Q: The target is the single-stranded DNA-binding protein of Myxacorys almedinensis.

Target sequence: MSSAGLNKWIISGNLAADAQVKTVELKNGEQAQVASATLYVQKPRNREESFTVSLSIWEKSYAWRKLPSLKKGSLVICTGNLEPNPYISSNGNIPKAGLKMTVIDIDLDIVREPEEEQSEQAEQESKETAQITA

Starting minibinder: SSELEELLEELRELAREIGEDEVFDAFMQQYEEMKEKLSEEQFEKEAKEVARSYIEFLRDIRERRRRRS

Co-folded model of the target and the binder:
């Protein structure tokens, strides 16, 4: 059976800082540049709960062209390949499951309106959903 | 440097205060990568810049949560 399963994920969140570019040595001895960033994602059921995704953006990827526009705090939509990234948390030295995405594409999302308007939009969507299901 | 140490402690305390330890852990992963790859001078400069960015990021989260309560 094919070993090349589909591994394409779409996720949005905010960048905790500007991406950090570094040079790495590939297995064949060639040099390549990769940008690292941290995506902050609020959990859908509890906006006060969150998780992070470690982003890698390789210089040959389409997403590399977007780096100059990607600033700390930016709301972005990332498409890429996801894999486990286990680590030891500095809080209590506890092993944690982490996530790493090799980014294929990244775009700025539309900046959302102030919090007051978001609340009104959420109420509108809830009422519309209730009408549909009724 | 003592400034970097102060920034790290501030970041850790802020993350703990608002329950965002995973953000601090993400910063520390970047921190260790920078320490391995950069000269001591470049590391000091970039680590401070990144730490300040994370602090500002967490402060914004804290402020948004305070407005909602």
């Amino acid at each position: 059976m094919s070993s090349a399963g589909l591994n394409k994920w779409i996720i949005s969140g905010n960048l905790a800082a500007d991406a950090q570019v570094k040079t790495v040595e590939l297995k064949n001895g060639e040099q390549a540049q990769v940008a690292s960033a941290t995506l902050y994602v609020q959990k859908p059921r509890n906006r006060e709960e969150s998780f992070t995704v470690s982003l890698s953006i390789w210089e040959k990827s389409y997403a590399w062209r977007k780096l100059p526009s990607l600033k700390k705090g930016s709301l972005v939509i990332c498409t890429g390949n996801l894999e486990p990234n286990p680590y030891i948390s500095s809080n209590g030295n506890i092993p944690k499951a982490g996530l790493k995405m090799t980014v294929i594409d990244i775009d700025l999302d539309i900046v959302r309106e102030p919090e007051e308007e978001q609340s009104e939009q959420a109420e509108q969507e809830s009422k519309e959903t209730a009408q549909i299901t009724a | 440097s003592s400034e970097l140490e102060e920034l790290l402690e501030e970041l850790r305390e802020l993350a703990r205060e608002i329950g965002e330890d995973e953000v601090f852990d993400a910063f520390m992963q970047q921190y260790e990568e920078m320490k391995e790859k950069l000269s001591e001078e470049q590391f000091e400069k970039e680590a401070k810049e990144v730490a300040r960015s994370y602090i500002e990021f967490l402060r914004d989260i804290r402020e948004r949560r305070r407005r909602r309560s």

A: All structures and binding effects here are predictions, so experiments might show something different.

Q: What happens in the first step, with Asp25Asn, Ile61Leu and Arg64His in the binder?

A: The predicted effect is strongly negative. In the starting design, our baseline, Asp25 on helix 2 hydrogen-bonds to target Ser89 and Ser90. On helix 3, Ile61 rests against target Tyr40, while Arg64 has no stable partner. The variant cannot be placed reliably, so the responsible substitution is unclear.

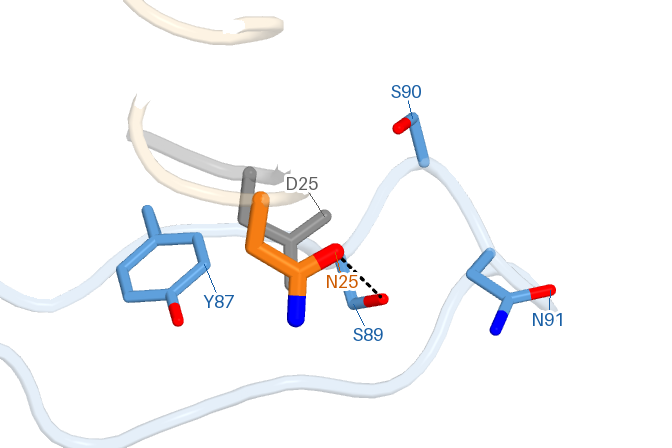
Asp25Asn beside target Tyr87, Ser89, Ser90 and Asn91, with the old side chain gray, the new one orange and target residues blue. Each close-up shows one of several predicted models, with close polar atoms joined by dashes; the discussion ignores those that don't recur across predictions.

Q: What about Arg12Thr, Val50Ser and Phe57Thr?

A: They have a large negative predicted effect, with no dependable binding position. Arg12 on helix 1 has no lasting contact, but Val50 meets target Gln20, and Phe57 sits among target Asn14, Leu15, Ala16, Tyr40 and Gly73. Small polar replacements probably leave those surfaces poorly covered.

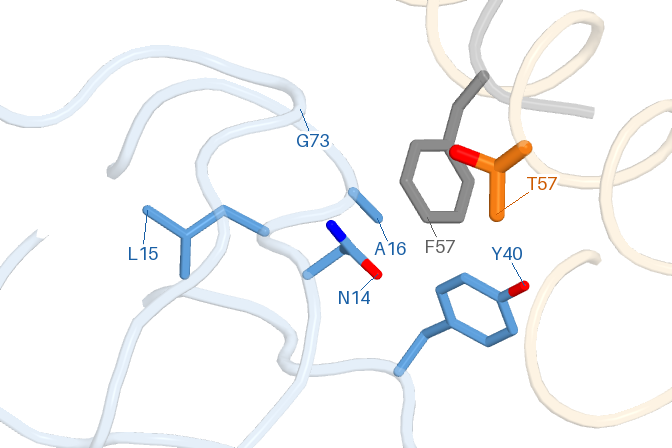
Phe57Thr among target Asn14, Leu15, Ala16, Tyr40 and Gly73.

Q: How do Phe24Gln, Glu33Val and Tyr54Phe fare?

A: The prediction is negative. Val33 still touches target Lys22 but cannot form the salt bridge Glu33 makes. Phe54 stays against target Ala16 and Ala17 but lacks the hydroxyl that bonds to target Thr38. Binder Gln30 gains a hydrogen bond to that threonine, and Asp25 one to target Tyr87, apparently without making up the loss. Position 24 only grazes target Ser90 either way.

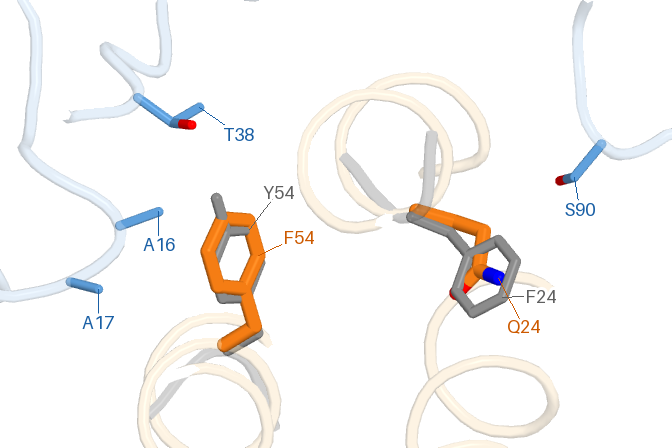
Tyr54Phe and Phe24Gln with target Ala16, Ala17, Thr38 and Ser90.

Q: And Tyr54Phe alongside Glu22Gln and Arg65Tyr?

A: Here the predicted effect is sharply negative. In the baseline, Glu22 lies against target Phe51 and Arg65 against target Glu48. Both change as the Tyr54 hydroxyl goes, and the variant's placement is too uncertain to separate their effects.

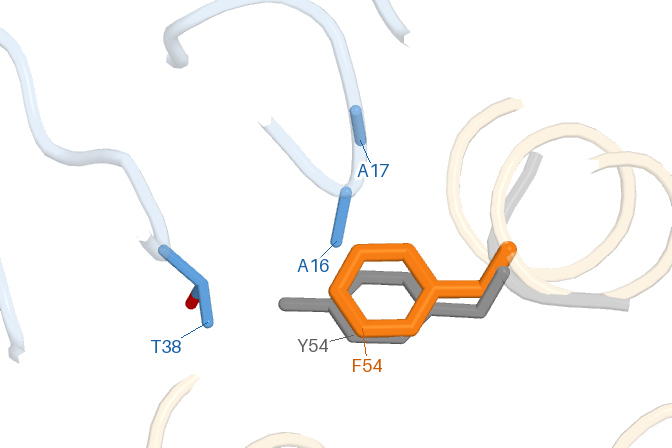
Tyr54Phe overlaid on the baseline pose, near target Ala16, Ala17 and Thr38.

Q: What comes of Arg16Lys, Tyr54Phe and Phe57Tyr?

A: A strongly negative predicted effect, and no trustworthy complex. Baseline Arg16, on helix 1, hydrogen-bonds to target Asn91. The aromatic substitutions remove a bonded hydroxyl at 54 and add one at the closely surrounded 57, so these similar rings may not be interchangeable.

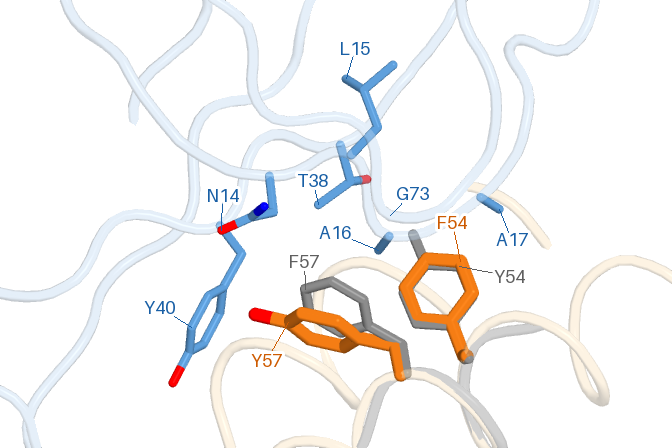
Phe57Tyr and Tyr54Phe overlaid on the baseline pose, near target Asn14, Ala16, Thr38 and Tyr40.

Q: What do Arg12Gln and Glu22Asp do?

A: Their predicted effect is about neutral, and the baseline stays. Asp22 trades contact with target Phe51 for a hydrogen bond to target Tyr87 and a salt bridge to target Lys96. Gln12 just brushes target Ser90, and binder Arg16 loses its bond to target Asn91. The gains and losses may cancel.

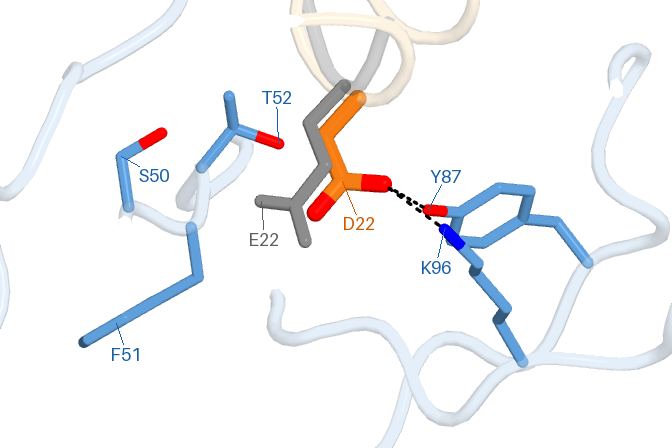
Glu22Asp with target Phe51, Tyr87 and Lys96.

Q: Suppose the step is Arg16Tyr, Glu46Gln and Tyr54Glu?

A: The computed effect is heavily negative, with no settled binding arrangement. Glu46 only skims target Gln20, but Arg16 and Tyr54 both supply hydrogen bonds. Glutamate at 54 would also put a charge where a ring covers target Ala16 and Ala17, probably a poor match for their methyl groups.

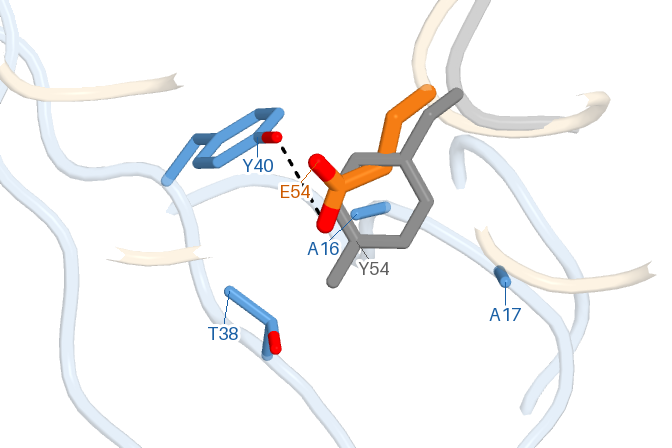
Tyr54Glu near target Ala16, Ala17, Thr38 and Tyr40.

Q: How about Glu22Ala and Lys37Tyr?

A: The predicted effect is positive, and both enter the baseline. On helix 2, Tyr37 leans on target Lys22, whereas Lys37 has no regular partner. A ring can cover lysine's hydrocarbon stem without repelling its charge. Ala22 gives up target Phe51 and scarcely reaches target Thr52. Either substitution could account for the gain.

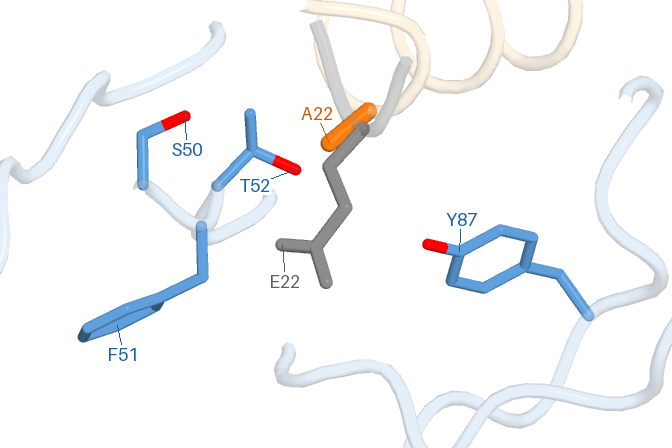
Glu22Ala near target Ser50, Phe51, Thr52 and Tyr87.

Q: What follows from Glu20Gln, Phe57Leu and Arg68Met?

A: The prediction is strongly negative, and the binder's position becomes uncertain. In the baseline, loop residue Glu20 hydrogen-bonds to target Tyr40 and Ser50, and Arg68 lies by the like-charged target Arg47. Any relief from that repulsion seems outweighed by altering the loop or losing the broad Phe57 ring.

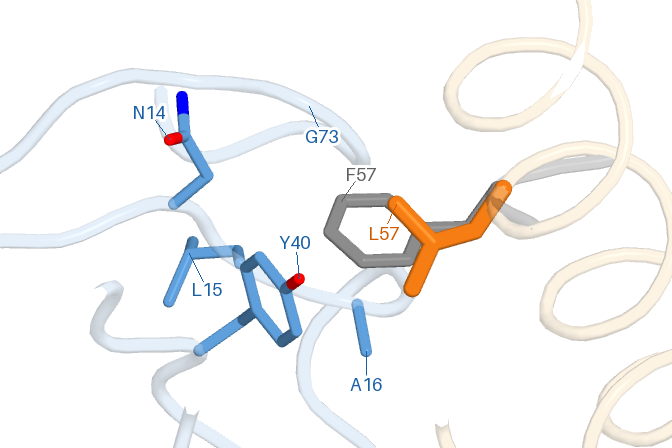
Phe57Leu overlaid on the baseline pose, among target Asn14, Leu15, Ala16, Tyr40 and Gly73.

Q: And Val23Leu, Gln29Arg and Ser53Gln?

A: This step is positive in the prediction and becomes the baseline. Ser53 touches only target Ala17, while the longer Gln53 also reaches target Lys72 and Asp18, hydrogen-bonding to the aspartate's backbone and side chain. Leu23 keeps target Tyr40 and adds target Thr52, which binder Ala26 releases. Arg29 settles against target Tyr87. Extra reach plausibly helps at each position.

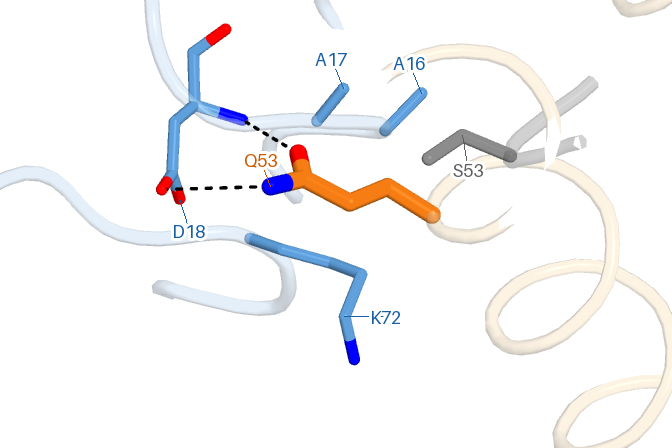
Ser53Gln with target Ala16, Ala17, Asp18 and Lys72.

Q: Where do Arg12Ile, Glu56Leu and Arg64Trp lead?

A: To a negative predicted effect. Leu56 still touches target Lys72 but loses the salt bridge, although binder Asp60 forms one instead. Binder Val50 also parts from target Gln20. Neither Ile12 nor Trp64 holds a contact, so their hydrophobic surface seems to add little.

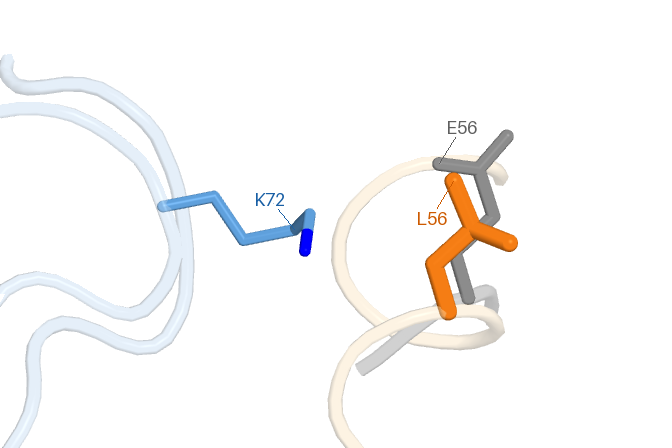
Glu56Leu beside target Lys72.

Q: What is the result of Arg29Leu, Gln53Glu and Ile61Met?

A: The predicted effect is large and negative. Glu53 keeps the backbone bond to target Asp18 but brings a negative charge beside that acid, making repulsion a likely contributor. Leu29 and Met61 retain contact with target Tyr87 and Tyr40 respectively, while binder Arg65 leaves target Glu48.

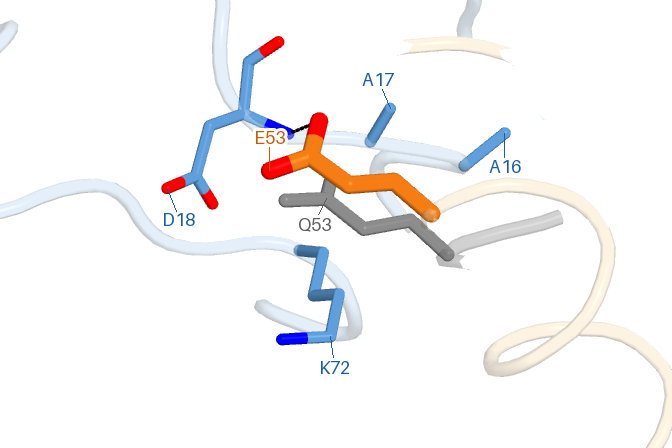
Gln53Glu with target Ala16, Ala17, Asp18 and Lys72.

Q: What about Glu33Asp, Glu36Ser and Val50Leu?

A: Together they have a positive predicted effect and are carried forward. Asp33 preserves the salt bridge to target Lys22, Leu50 stays against target Gln20, and position 36 remains off the interface. Leucine may fit more snugly, but the unchanged contacts do not explain the gain.

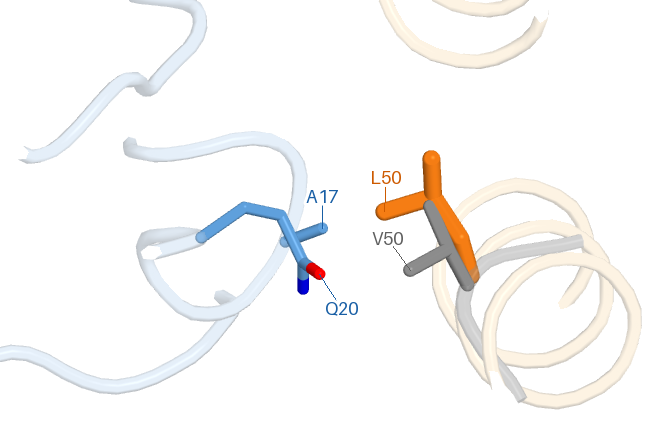
Val50Leu near target Ala17 and Gln20.

Q: How does the binder respond to Asp21His, Asp25Leu and Ala26Val?

A: The modelled effect is very negative. The baseline aspartates hydrogen-bond to the target stretch from Ser89 to Asn91, and neither replacement keeps hold of it. Binder Arg16 loses its bond to target Asn91 too, while Val26 stays on target Thr38. Losing this polar network is the likeliest cause.

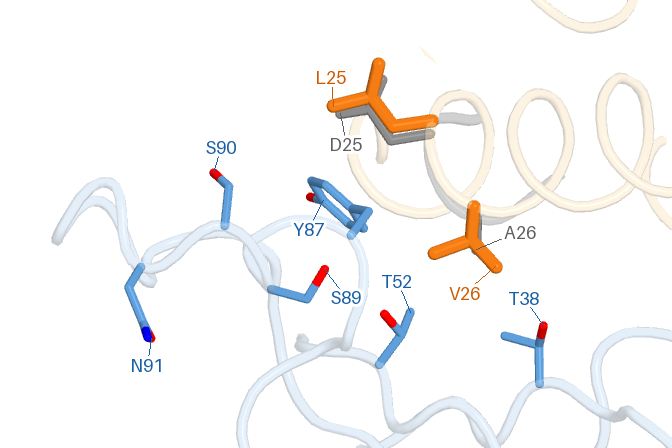
Asp25Leu and Ala26Val with target Thr38, Tyr87, Ser89, Ser90 and Asn91.

Q: And to Arg16Val, Leu23Ala and Gln53Arg?

A: The predicted effect is strongly negative. Arg53 forms a salt bridge with target Asp18 but loses the backbone bond and the contact with target Ala17. Val16 no longer reaches target Asn91, nor Ala23 target Thr52, and binder Phe57 slips off target Leu15. New contacts, including a bond from Arg29 to target Thr52, apparently cannot compensate.

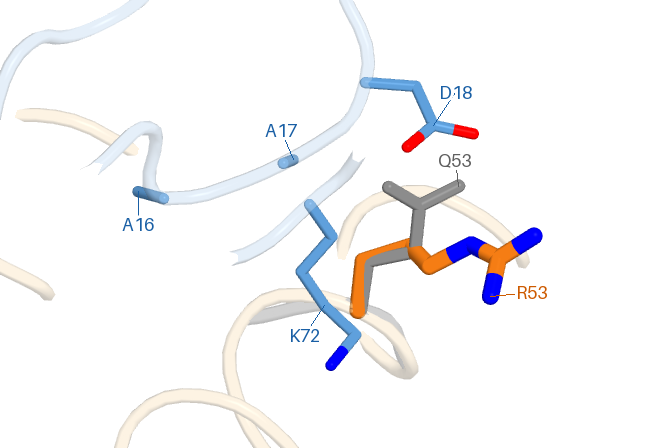
Gln53Arg with target Ala16, Ala17, Asp18 and Lys72.

Q: What happens with Ala22Met, Glu56Trp and Phe57Trp?

A: The prediction turns steeply negative. The binder sits differently, with Trp56 against target Ile88 and Pro95, Trp57 against target Pro86 and Ala97, and Met22 without a partner. Glu56's salt bridge to target Lys72 is gone, and the adjacent tryptophans may be too bulky for the original site.

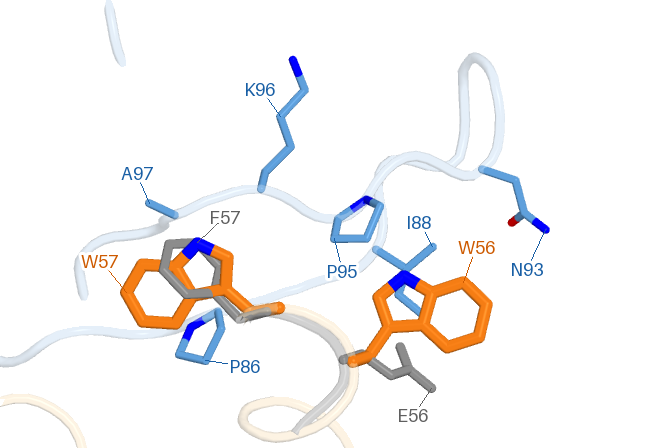
Phe57Trp and Glu56Trp near target Pro86, Ile88, Pro95 and Ala97, with the baseline binder overlaid on the variant's pose.

Q: What do Asp25Phe, Ile61Leu and Arg68Gln give?

A: A negative predicted effect. Phe25 covers target Tyr87, Ser89 and Ser90 but cannot make aspartate's hydrogen bonds, and binder Arg16 and Asp21 lose theirs to target Asn91. That probably outweighs a new bond from Arg29 to the backbone of target Asn85. Leu61 remains on target Tyr40, and position 68 still only grazes target Arg47.

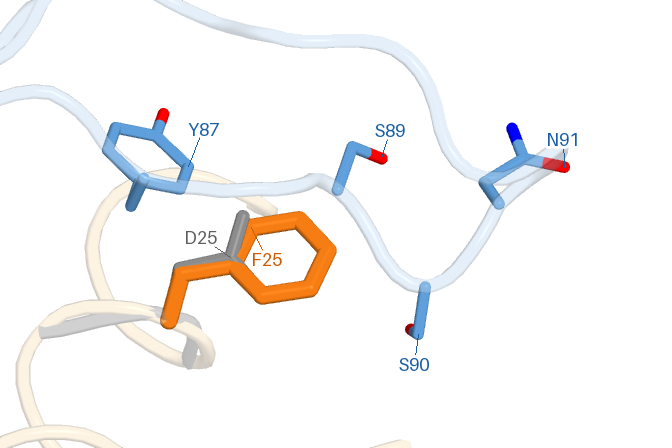
Asp25Phe beside target Tyr87, Ser89, Ser90 and Asn91.

Q: Which design is best overall?

A: The one carrying Glu22Ala, Val23Leu, Gln29Arg, Glu33Asp, Glu36Ser, Lys37Tyr, Val50Leu and Ser53Gln. Relative to the start, the predicted effect is strongly positive, and the interface is modelled with confidence.

Its sequence: SSELEELLEELRELAREIGEDALFDAFMRQYEDMKSYLSEEQFEKEAKELARQYIEFLRDIRERRRRRS

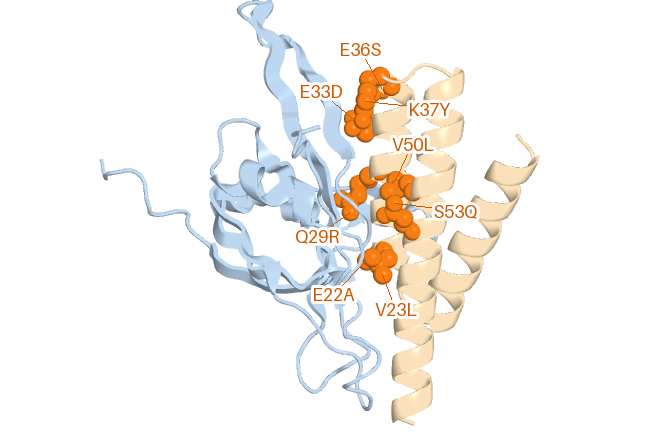
The whole final complex, with the target pale blue, the binder pale orange and side chains that differ from the start as orange spheres.

Q: So what does this target want from a binder?

A: On helix 3, the predictions favor Phe57 against the target patch around Leu15 and Tyr40, and Tyr54 covering target Ala16 and Ala17 while bonding to target Thr38. Around them, they favor neutral Gln53 at target Asp18, acidic Glu56 at target Lys72, and aliphatic Leu50 and Ile61 on target Gln20 and Tyr40.

Elsewhere, they favor a polar network from binder Arg16, Asp21 and Asp25 to target Ser89, Ser90 and Asn91, with Glu20 bonding to target Tyr40 and Ser50. Helix 2 does best with Leu23 spanning target Tyr40 and Thr52, Arg29 on target Tyr87, and an acid at 33 plus Tyr37 at target Lys22.

Since substitutions come in groups, individual roles remain inferences. Still, the predictions disfavor designs that replace the rings at 54 or 57, put either charge at 53, or exchange the acids at 25, 33 or 56 for hydrophobic side chains.